How does a binder grip a surface that is mostly hydrophobic side chains and loop backbone? The side chains call for nonpolar partners of matching shape, while the backbone calls for precisely placed hydrogen bonds. This is the problem posed by a site on a GNAT-like C-terminal domain-containing protein from Kribbella, and the binder here is a nanobody.

Target sequence: MLSTHRQVTGRAGAGLFPLWGPPLRFRSADVQIGRHSFTRAQLALGDGPAGYGLMIHVPPIGPLDATASEESISAAERYFAQWYPEEPVTVFSCTSWLLDPQLAEYLHPESNILRFQRRFTLLPELPPDDPHEGDREMMRLGLQVTPPERSLEAEDLARVPQHTTLQRAFVAHLRSGRHWAKRTGVRLPAAP

Starting nanobody: QVQLQESGGGLVQPGGSLRLSCAASGSISSFVFLGWYRQAPGKQRELVAAIILGSFIKYADSVKGRFTISRDNAKNTVYLQMNSLKPEDTAVYYCTAQPFGEDDLYWGQGTQVTVSS

Here is the predicted structure of the unmutated complex.
């Protein structure tokens, strides 16, 4: 039985926590395949396994190029079908600040981030336990600035450089009294 | 375009049960999200229960163990079985659905549930 675990998800980057029964472990091994890395996951359901999925991660190793991203996902489908045939992938998921639709208020519609977002079906937002969770993730992963463990305050925002559109968007959004969100998007594997 | 129609609401005593139904005008087997939200007077809408990707079920903490979401793909119907009802469950209950490939939820008109002594 796989169930959703509510503890800190930052160890796996972004995604649904893969939870495990006693003989299973999913969280410790990301497989890098081109632009993305991938974590095997078992989908939870109330009375048994619902199937298998792959969590997509977006490591900060360069631009989120649309062609590189699609090639990576396609290669992952082939890799996991070859090496884990007993785990047929029924869904890809990505949980990240990158999927926050509020970014469209600040970024060009053809930016790499917004093009990446459009590849997913965005699931409804669930209220976070901590309203700053998305803010800290975007600060840490998107801006590569270490956030404080506490609520963000004006002096923390003042330390963010203002050189890029993303940096300016981060600060402006928070100063307007709003928060950034980790969002989850899903996509289906390509049809056989 | 998906149309959703709720039924089964009403007045019930605390501790009682109701079963809500939601008929959809499309094949629900292809939806990424099927769910129930509720809105009490003066409060924001909140998620009650959802079926995600046809199999993953999530409940609000306040209803776990008392409510059960289910579906019948042949009838294109989603259900919410509500047991051990409390006055705090009083709200308008909305069925929601999200087809794969669409980012917005479709909403029904809502059905009133009133739990009162």

Residues are numbered sequentially along each chain, not by an antibody scheme. All structures and effects described here come from computation, not from experiment. Each design is compared with the parent sequence, meaning the best one so far.

## Design 1: position 53

Q: What happens with glutamate in place of Leu53, in the binder's CDR2?

A: The mutation is predicted to be harmful. Leu53 rests against the target's Val186, whereas the glutamate variant cannot be placed reliably on the target. A carboxylate is probably a poor partner for valine, which offers nothing to replace the water it sheds. The parent sequence stays.

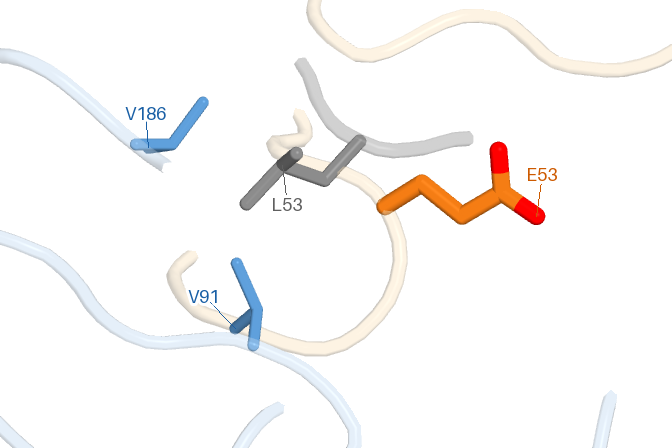
Glutamate in place of Leu53 near the target's Val91 and Val186, with the old side chain gray, the new one orange and target residues blue. The close-ups each come from a single predicted structure, whose polar contacts are dashed; the text counts only contacts that most of the models share.

## Design 2: positions 33 and 52

Q: What about leucine in place of Phe33 in CDR1, with phenylalanine in place of Ile52 in CDR2?

A: The pair is expected to reduce affinity and is dropped. In the parent sequence, Phe33 lies against the target's Pro124 and Ile52 grazes its Leu123. The variant has no dependable binding model, so we cannot tell whether the lost ring, the added ring or both are responsible.

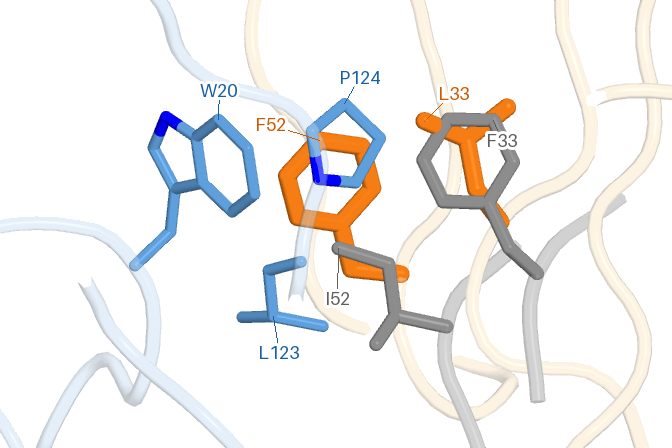
Leucine at 33 and phenylalanine at 52, with the target's Trp20, Leu123 and Pro124.

## Design 3: position 53

Q: How does phenylalanine in place of Leu53 fare?

A: It is predicted to be damaging, and leucine stays. The contact with the target's Val186 gives way to an uncertain placement. Since a charged and an aromatic replacement both fall short, this position seems to need leucine's size and shape as well as its hydrophobicity.

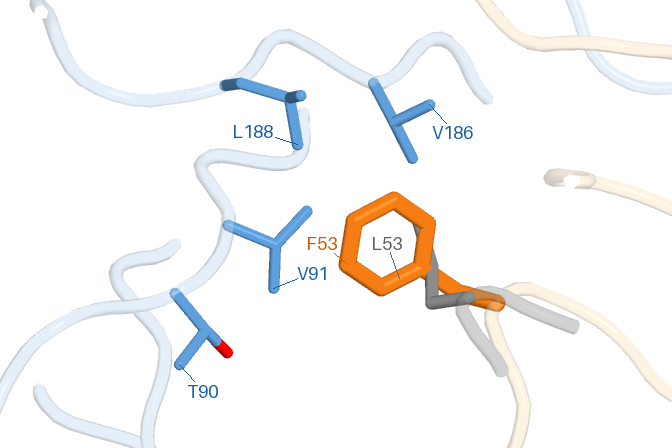
Phenylalanine in place of Leu53, with the target's Thr90, Val91, Val186 and Leu188.

## Design 4: position 56

Q: What does isoleucine in place of Phe56, in CDR2, do?

A: It is predicted to be tolerated, with essentially no change. Phe56 only brushes the target's Ala44. Isoleucine meets the target's Trp20 instead, and the binder's Ile52 picks up the target's Leu126. These new contacts bring no net advantage, so the parent sequence stands.

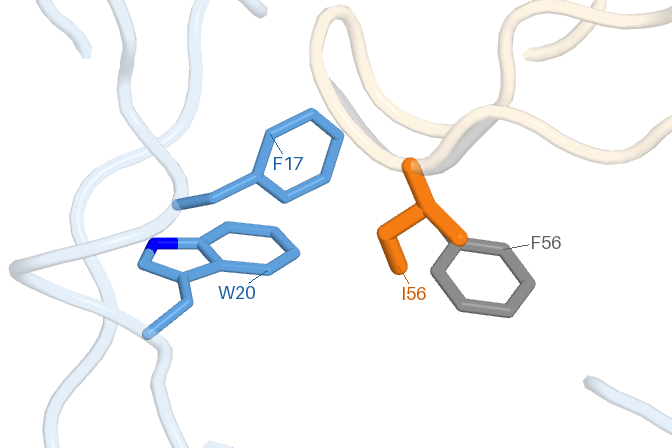
Isoleucine in place of Phe56 near the target's Phe17 and Trp20, with the old binder laid onto the new pose.

## Design 5: position 101

Q: And proline in place of Gly101, in CDR3?

A: This is expected to hurt. The backbone of Gly101 forms a hydrogen bond with the target's Thr121, and with proline no convincing complex emerges. Proline lacks an amide hydrogen and restricts backbone angles, either of which could disrupt that bond. Glycine is retained.

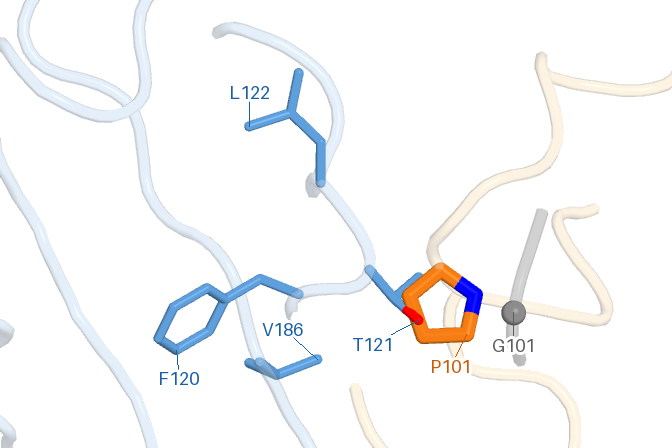
Proline in place of Gly101, laid onto the earlier pose, with the target's Phe120, Thr121, Leu122 and Val186.

## Design 6: positions 98 and 100

Q: What follows from methionine in place of Gln98 and lysine in place of Phe100, both in CDR3?

A: Together they are predicted to be harmful, and neither is kept. Gln98 hydrogen-bonds to the backbone of the target's Leu122, while Phe100 covers its Thr121, Arg187 and Leu188. The variant's position is unresolved. Methionine cannot reproduce the amide's bond, and lysine may put a positive charge near Arg187, but their effects cannot be separated.

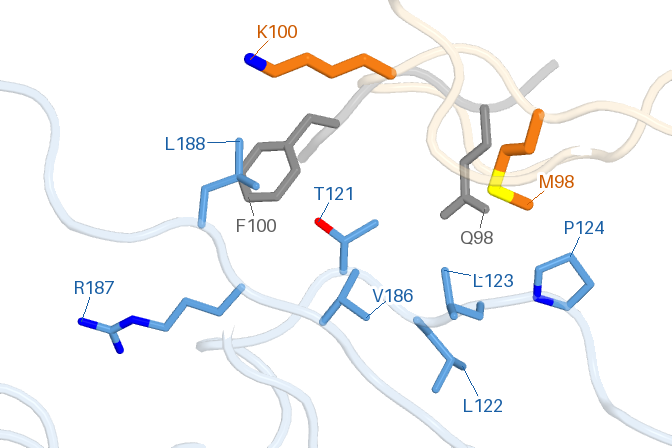
Methionine at 98 and lysine at 100, with the target's Thr121 to Pro124 and Val186 to Leu188.

## Design 7: position 100

Q: What is the effect of tyrosine in place of Phe100?

A: It is predicted to be strongly advantageous. The ring keeps its contacts with the target's Thr121, Arg187 and Leu188, and adds a hydrogen bond to the Leu188 backbone. The binder also shifts, bringing its Phe56 against the target's Pro23. The likely benefit is a hydroxyl that satisfies a backbone group at no cost in packing. This design becomes the parent sequence.

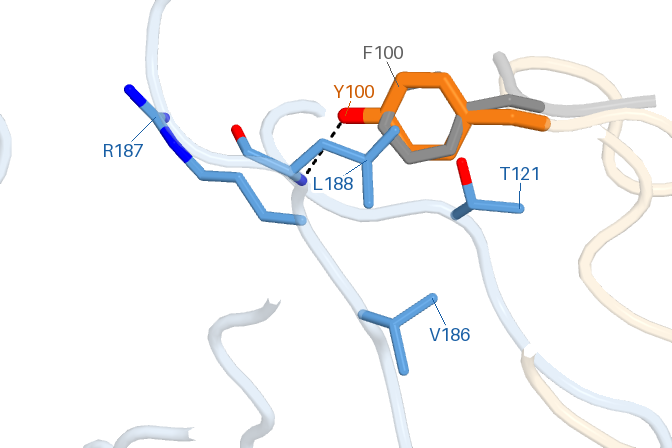
Tyrosine in place of Phe100, with the target's Thr121, Val186, Arg187 and Leu188.

## Design 8: positions 103 and 105

Q: What about glycine in place of Asp103 and serine in place of Leu105, both in CDR3?

A: The combination is expected to reduce affinity greatly and is discarded. Asp103 hydrogen-bonds to the backbone of the target's Leu122, and Leu105 leans on its Pro124. With both side chains cut back, no trustworthy pose remains. Either loss could matter.

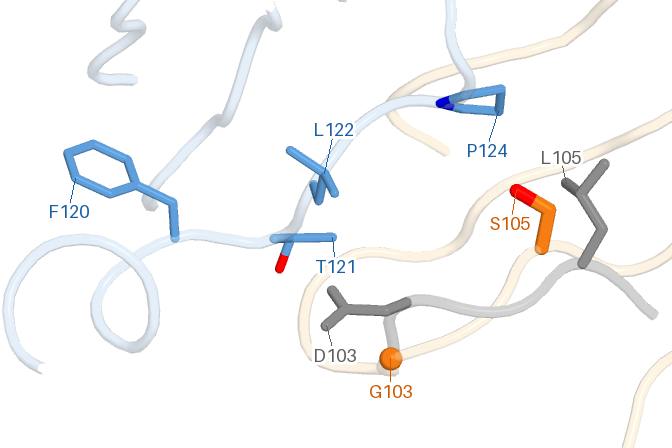
Glycine at 103 and serine at 105, with the target's Phe120, Thr121, Leu122 and Pro124.

## Design 9: positions 57 and 100

Q: How does the binder respond to valine in place of Ile57, in CDR2, and phenylalanine in place of Tyr100?

A: The pair is predicted to be very damaging, and the parent sequence stays. Ile57 has no consistent target contact, while Tyr100 bonds to the backbone of the target's Leu188. The variant cannot be modelled confidently in complex. Given Design 7, the missing hydroxyl is the likelier cause, although valine is not tested alone.

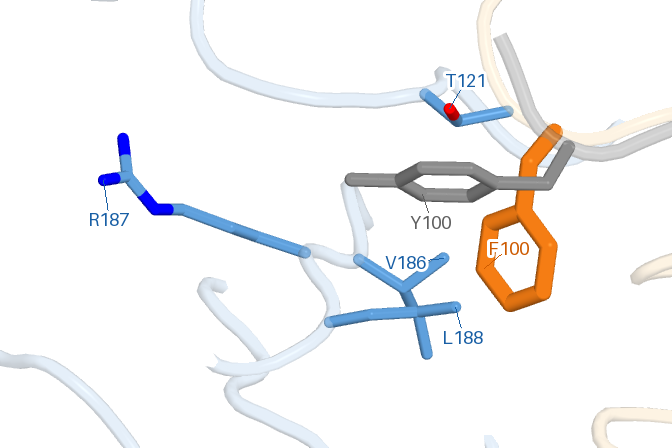
Phenylalanine in place of Tyr100, laid onto the earlier pose, with the target's Thr121, Val186, Arg187 and Leu188.

## Design 10: position 103

Q: What does asparagine in place of Asp103 do?

A: It is expected to enhance affinity. Asparagine keeps the hydrogen bond to the backbone of the target's Leu122 and also nestles against that residue. The pose adjusts, and the binder's Phe56 leaves the target's Pro23. A neutral amide is probably easier to bury beside leucine than a carboxylate is. Asn103 joins Tyr100 in the parent sequence.

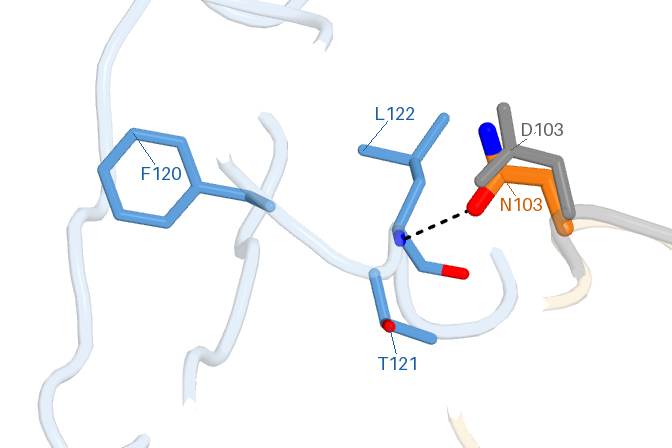
Asparagine in place of Asp103, with the target's Phe120, Thr121 and Leu122.

## Design 11: position 57

Q: What happens with glutamine in place of Ile57?

A: It is predicted to be harmless, but no better. Ile57 now skims the target's Ala14, and glutamine finds no lasting partner. As the binder shifts, its Phe33 and framework Leu47 reach the target's Trp20, its Leu53 reaches Pro22, and its Lys58 loses Leu126. These changes apparently balance, and the parent sequence is unchanged.

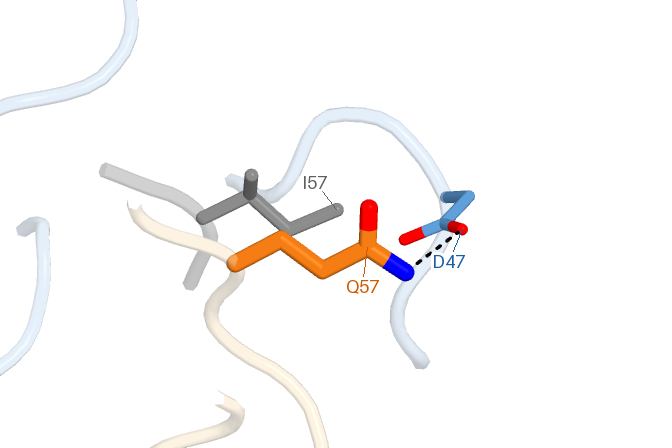
Glutamine in place of Ile57, with the target's Asp47.

## Design 12: position 105

Q: And alanine in place of Leu105?

A: This is expected to hurt badly. Leucine reaches the target's Pro124, whereas alanine makes no stable contact. The binder moves and its Leu47 meets the target's Leu126, which seems poor compensation. Leu105 stays, and its loss alone may be enough to explain Design 8.

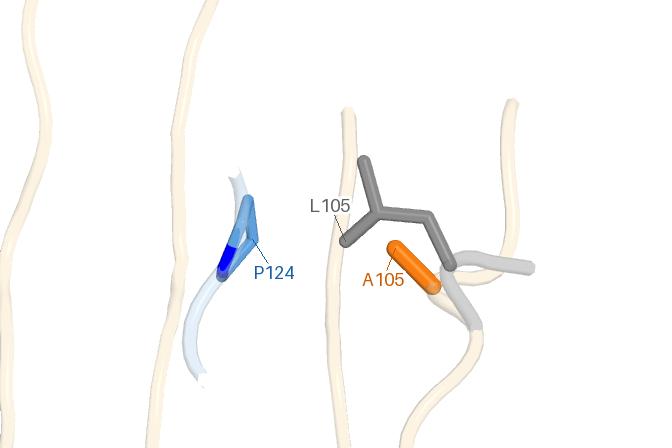
Alanine in place of Leu105, with the target's Pro124.

## Design 13: positions 32 and 57

Q: What about phenylalanine in place of Val32, in CDR1, with glutamine in place of Ile57?

A: The pair is predicted to be helpful. Val32 contacts only the target's Leu123, but phenylalanine spans Thr121, Leu122, Leu123 and Val186. Gln57 again has no regular partner. In the shifted pose, the binder's Phe33 and Leu47 gain the target's Trp20 and its Ile52 gains Phe17, while its Leu53 loses Val186 and its Lys58 loses Leu126.

Because Gln57 alone is neutral on the same parent sequence, the benefit probably comes from the larger ring filling hydrophobic space. Both mutations are carried forward.

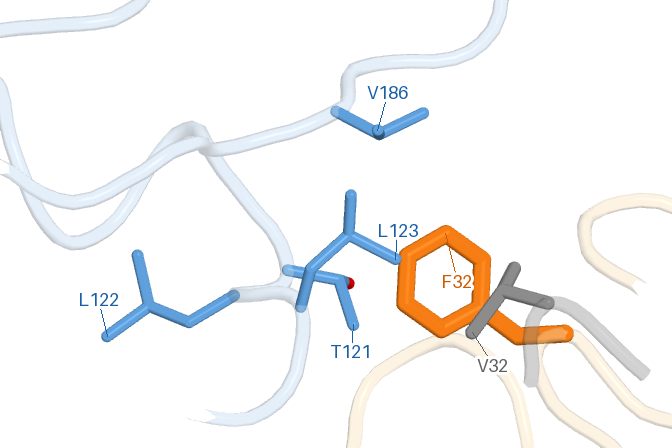
Phenylalanine in place of Val32, with the target's Thr121, Leu122, Leu123 and Val186.

## Design 14: position 100

Q: How does glutamate in place of Tyr100 fare?

A: It is predicted to be highly damaging, and tyrosine stays. Glutamate holds neither the packing with the target's Thr121 and Leu188 nor the backbone hydrogen bond, and it forms no steady salt bridge to Arg187. The binder slides: its Phe32 trades the target's Leu122 for Leu188, and its Phe33 and Leu47 lose Trp20. Polarity without the ring appears insufficient.

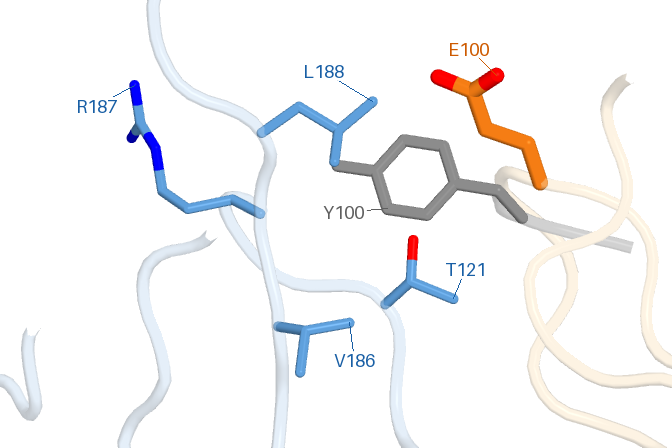
Glutamate in place of Tyr100, with the target's Thr121, Val186, Arg187 and Leu188.

## Design 15: position 58

Q: What follows from isoleucine in place of Lys58, in CDR2?

A: A large drop in affinity is expected, so lysine stays. Lys58 now lies along the target's Trp20, and the isoleucine variant has no well-defined pose. Lysine's long, flexible chain may follow the indole ring in a way that a short, branched side chain cannot.

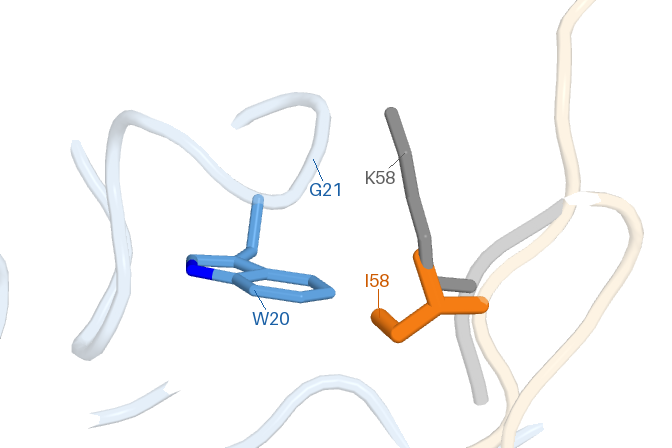
Isoleucine in place of Lys58, laid onto the earlier pose, with the target's Trp20 and Gly21.

## Design 16: position 33

Q: What is the effect of tyrosine in place of Phe33?

A: It is predicted to be very harmful and is not kept. Phe33 touches the target's Trp20 and Pro124, while tyrosine retains only Pro124. The binder's Ile52 and Leu53 lose the target's Phe17, and Ile52 also loses Leu123, although its Lys58 regains Leu126 and its Tyr100 regains Arg187. Unlike at position 100, the hydroxyl finds no bonding partner on the target, and it may unsettle the hydrophobic cluster.

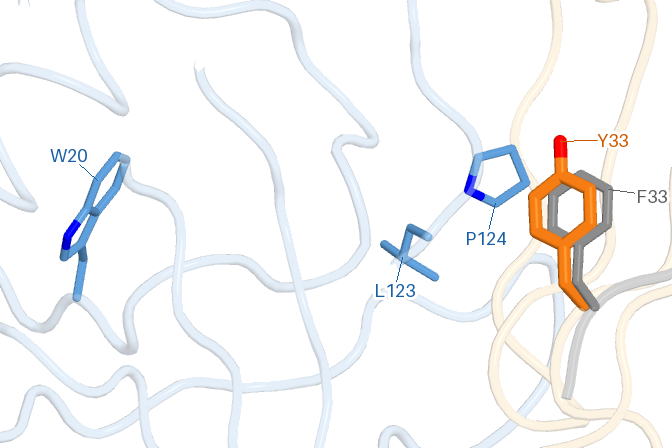
Tyrosine in place of Phe33, with the target's Trp20, Leu123 and Pro124.

## Design 17: position 105

Q: What does tyrosine in place of Leu105 do?

A: It is expected to reduce affinity sharply, and leucine stays. Leu105 sits against the target's Pro124, but the tyrosine variant yields no credible arrangement. With alanine apparently too short and tyrosine perhaps too bulky or polar, a medium aliphatic side chain seems the best fit.

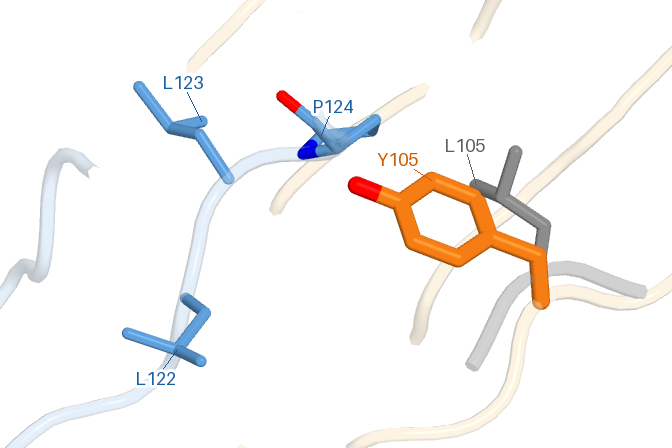
Tyrosine in place of Leu105, laid onto the earlier pose, with the target's Leu122, Leu123 and Pro124.

## What this target wants

The best sequence is Design 13, which carries Phe32, Gln57, Tyr100 and Asn103. It is predicted to be far better than the start, and its interface is modelled with confidence.

Final nanobody: QVQLQESGGGLVQPGGSLRLSCAASGSISSFFFLGWYRQAPGKQRELVAAIILGSFQKYADSVKGRFTISRDNAKNTVYLQMNSLKPEDTAVYYCTAQPYGENDLYWGQGTQVTVSS

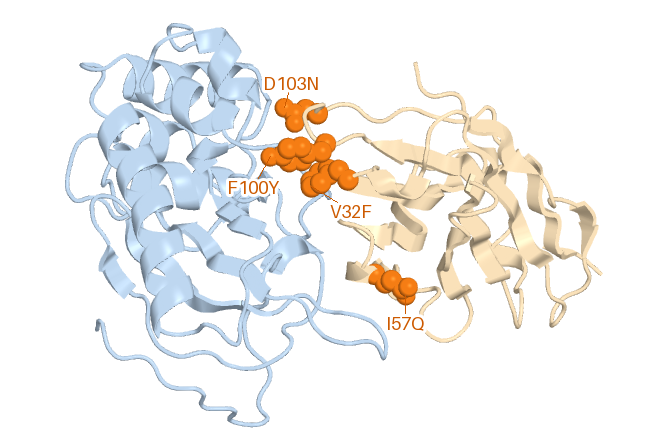
The final complex, with the target pale blue, the binder pale orange and the side chains that differ from the start as orange spheres.

The predictions favor a CDR3 that hydrogen-bonds to the target's backbone. The binder's Gln98 and Asn103 engage the backbone of Leu122, and its Tyr100 engages that of Leu188, while the backbone of Gly101 bonds to Thr121. Position 100 prefers a ring with a hydroxyl, and position 103 prefers an amide to an acid.

Around these bonds, the predictions favor closely fitted nonpolar side chains. The binder's Phe32 covers the target's Thr121 to Leu123 and Val186, and its Phe33 and Leu105 meet Pro124. Its Phe33, Leu47, Ile52, Phe56 and Lys58 gather around the target's Trp20, and its Leu53 touches Phe17 and Val91. Positions 56 and 57 show some latitude.

The predictions weigh against glutamate at 53 or 100, proline at 101, isoleucine at 58, rings at 53 or 105, and a shortened side chain at 105. They favor an added hydroxyl where it has a partner, as at 100, and disfavor one amid hydrophobic packing, as at 33.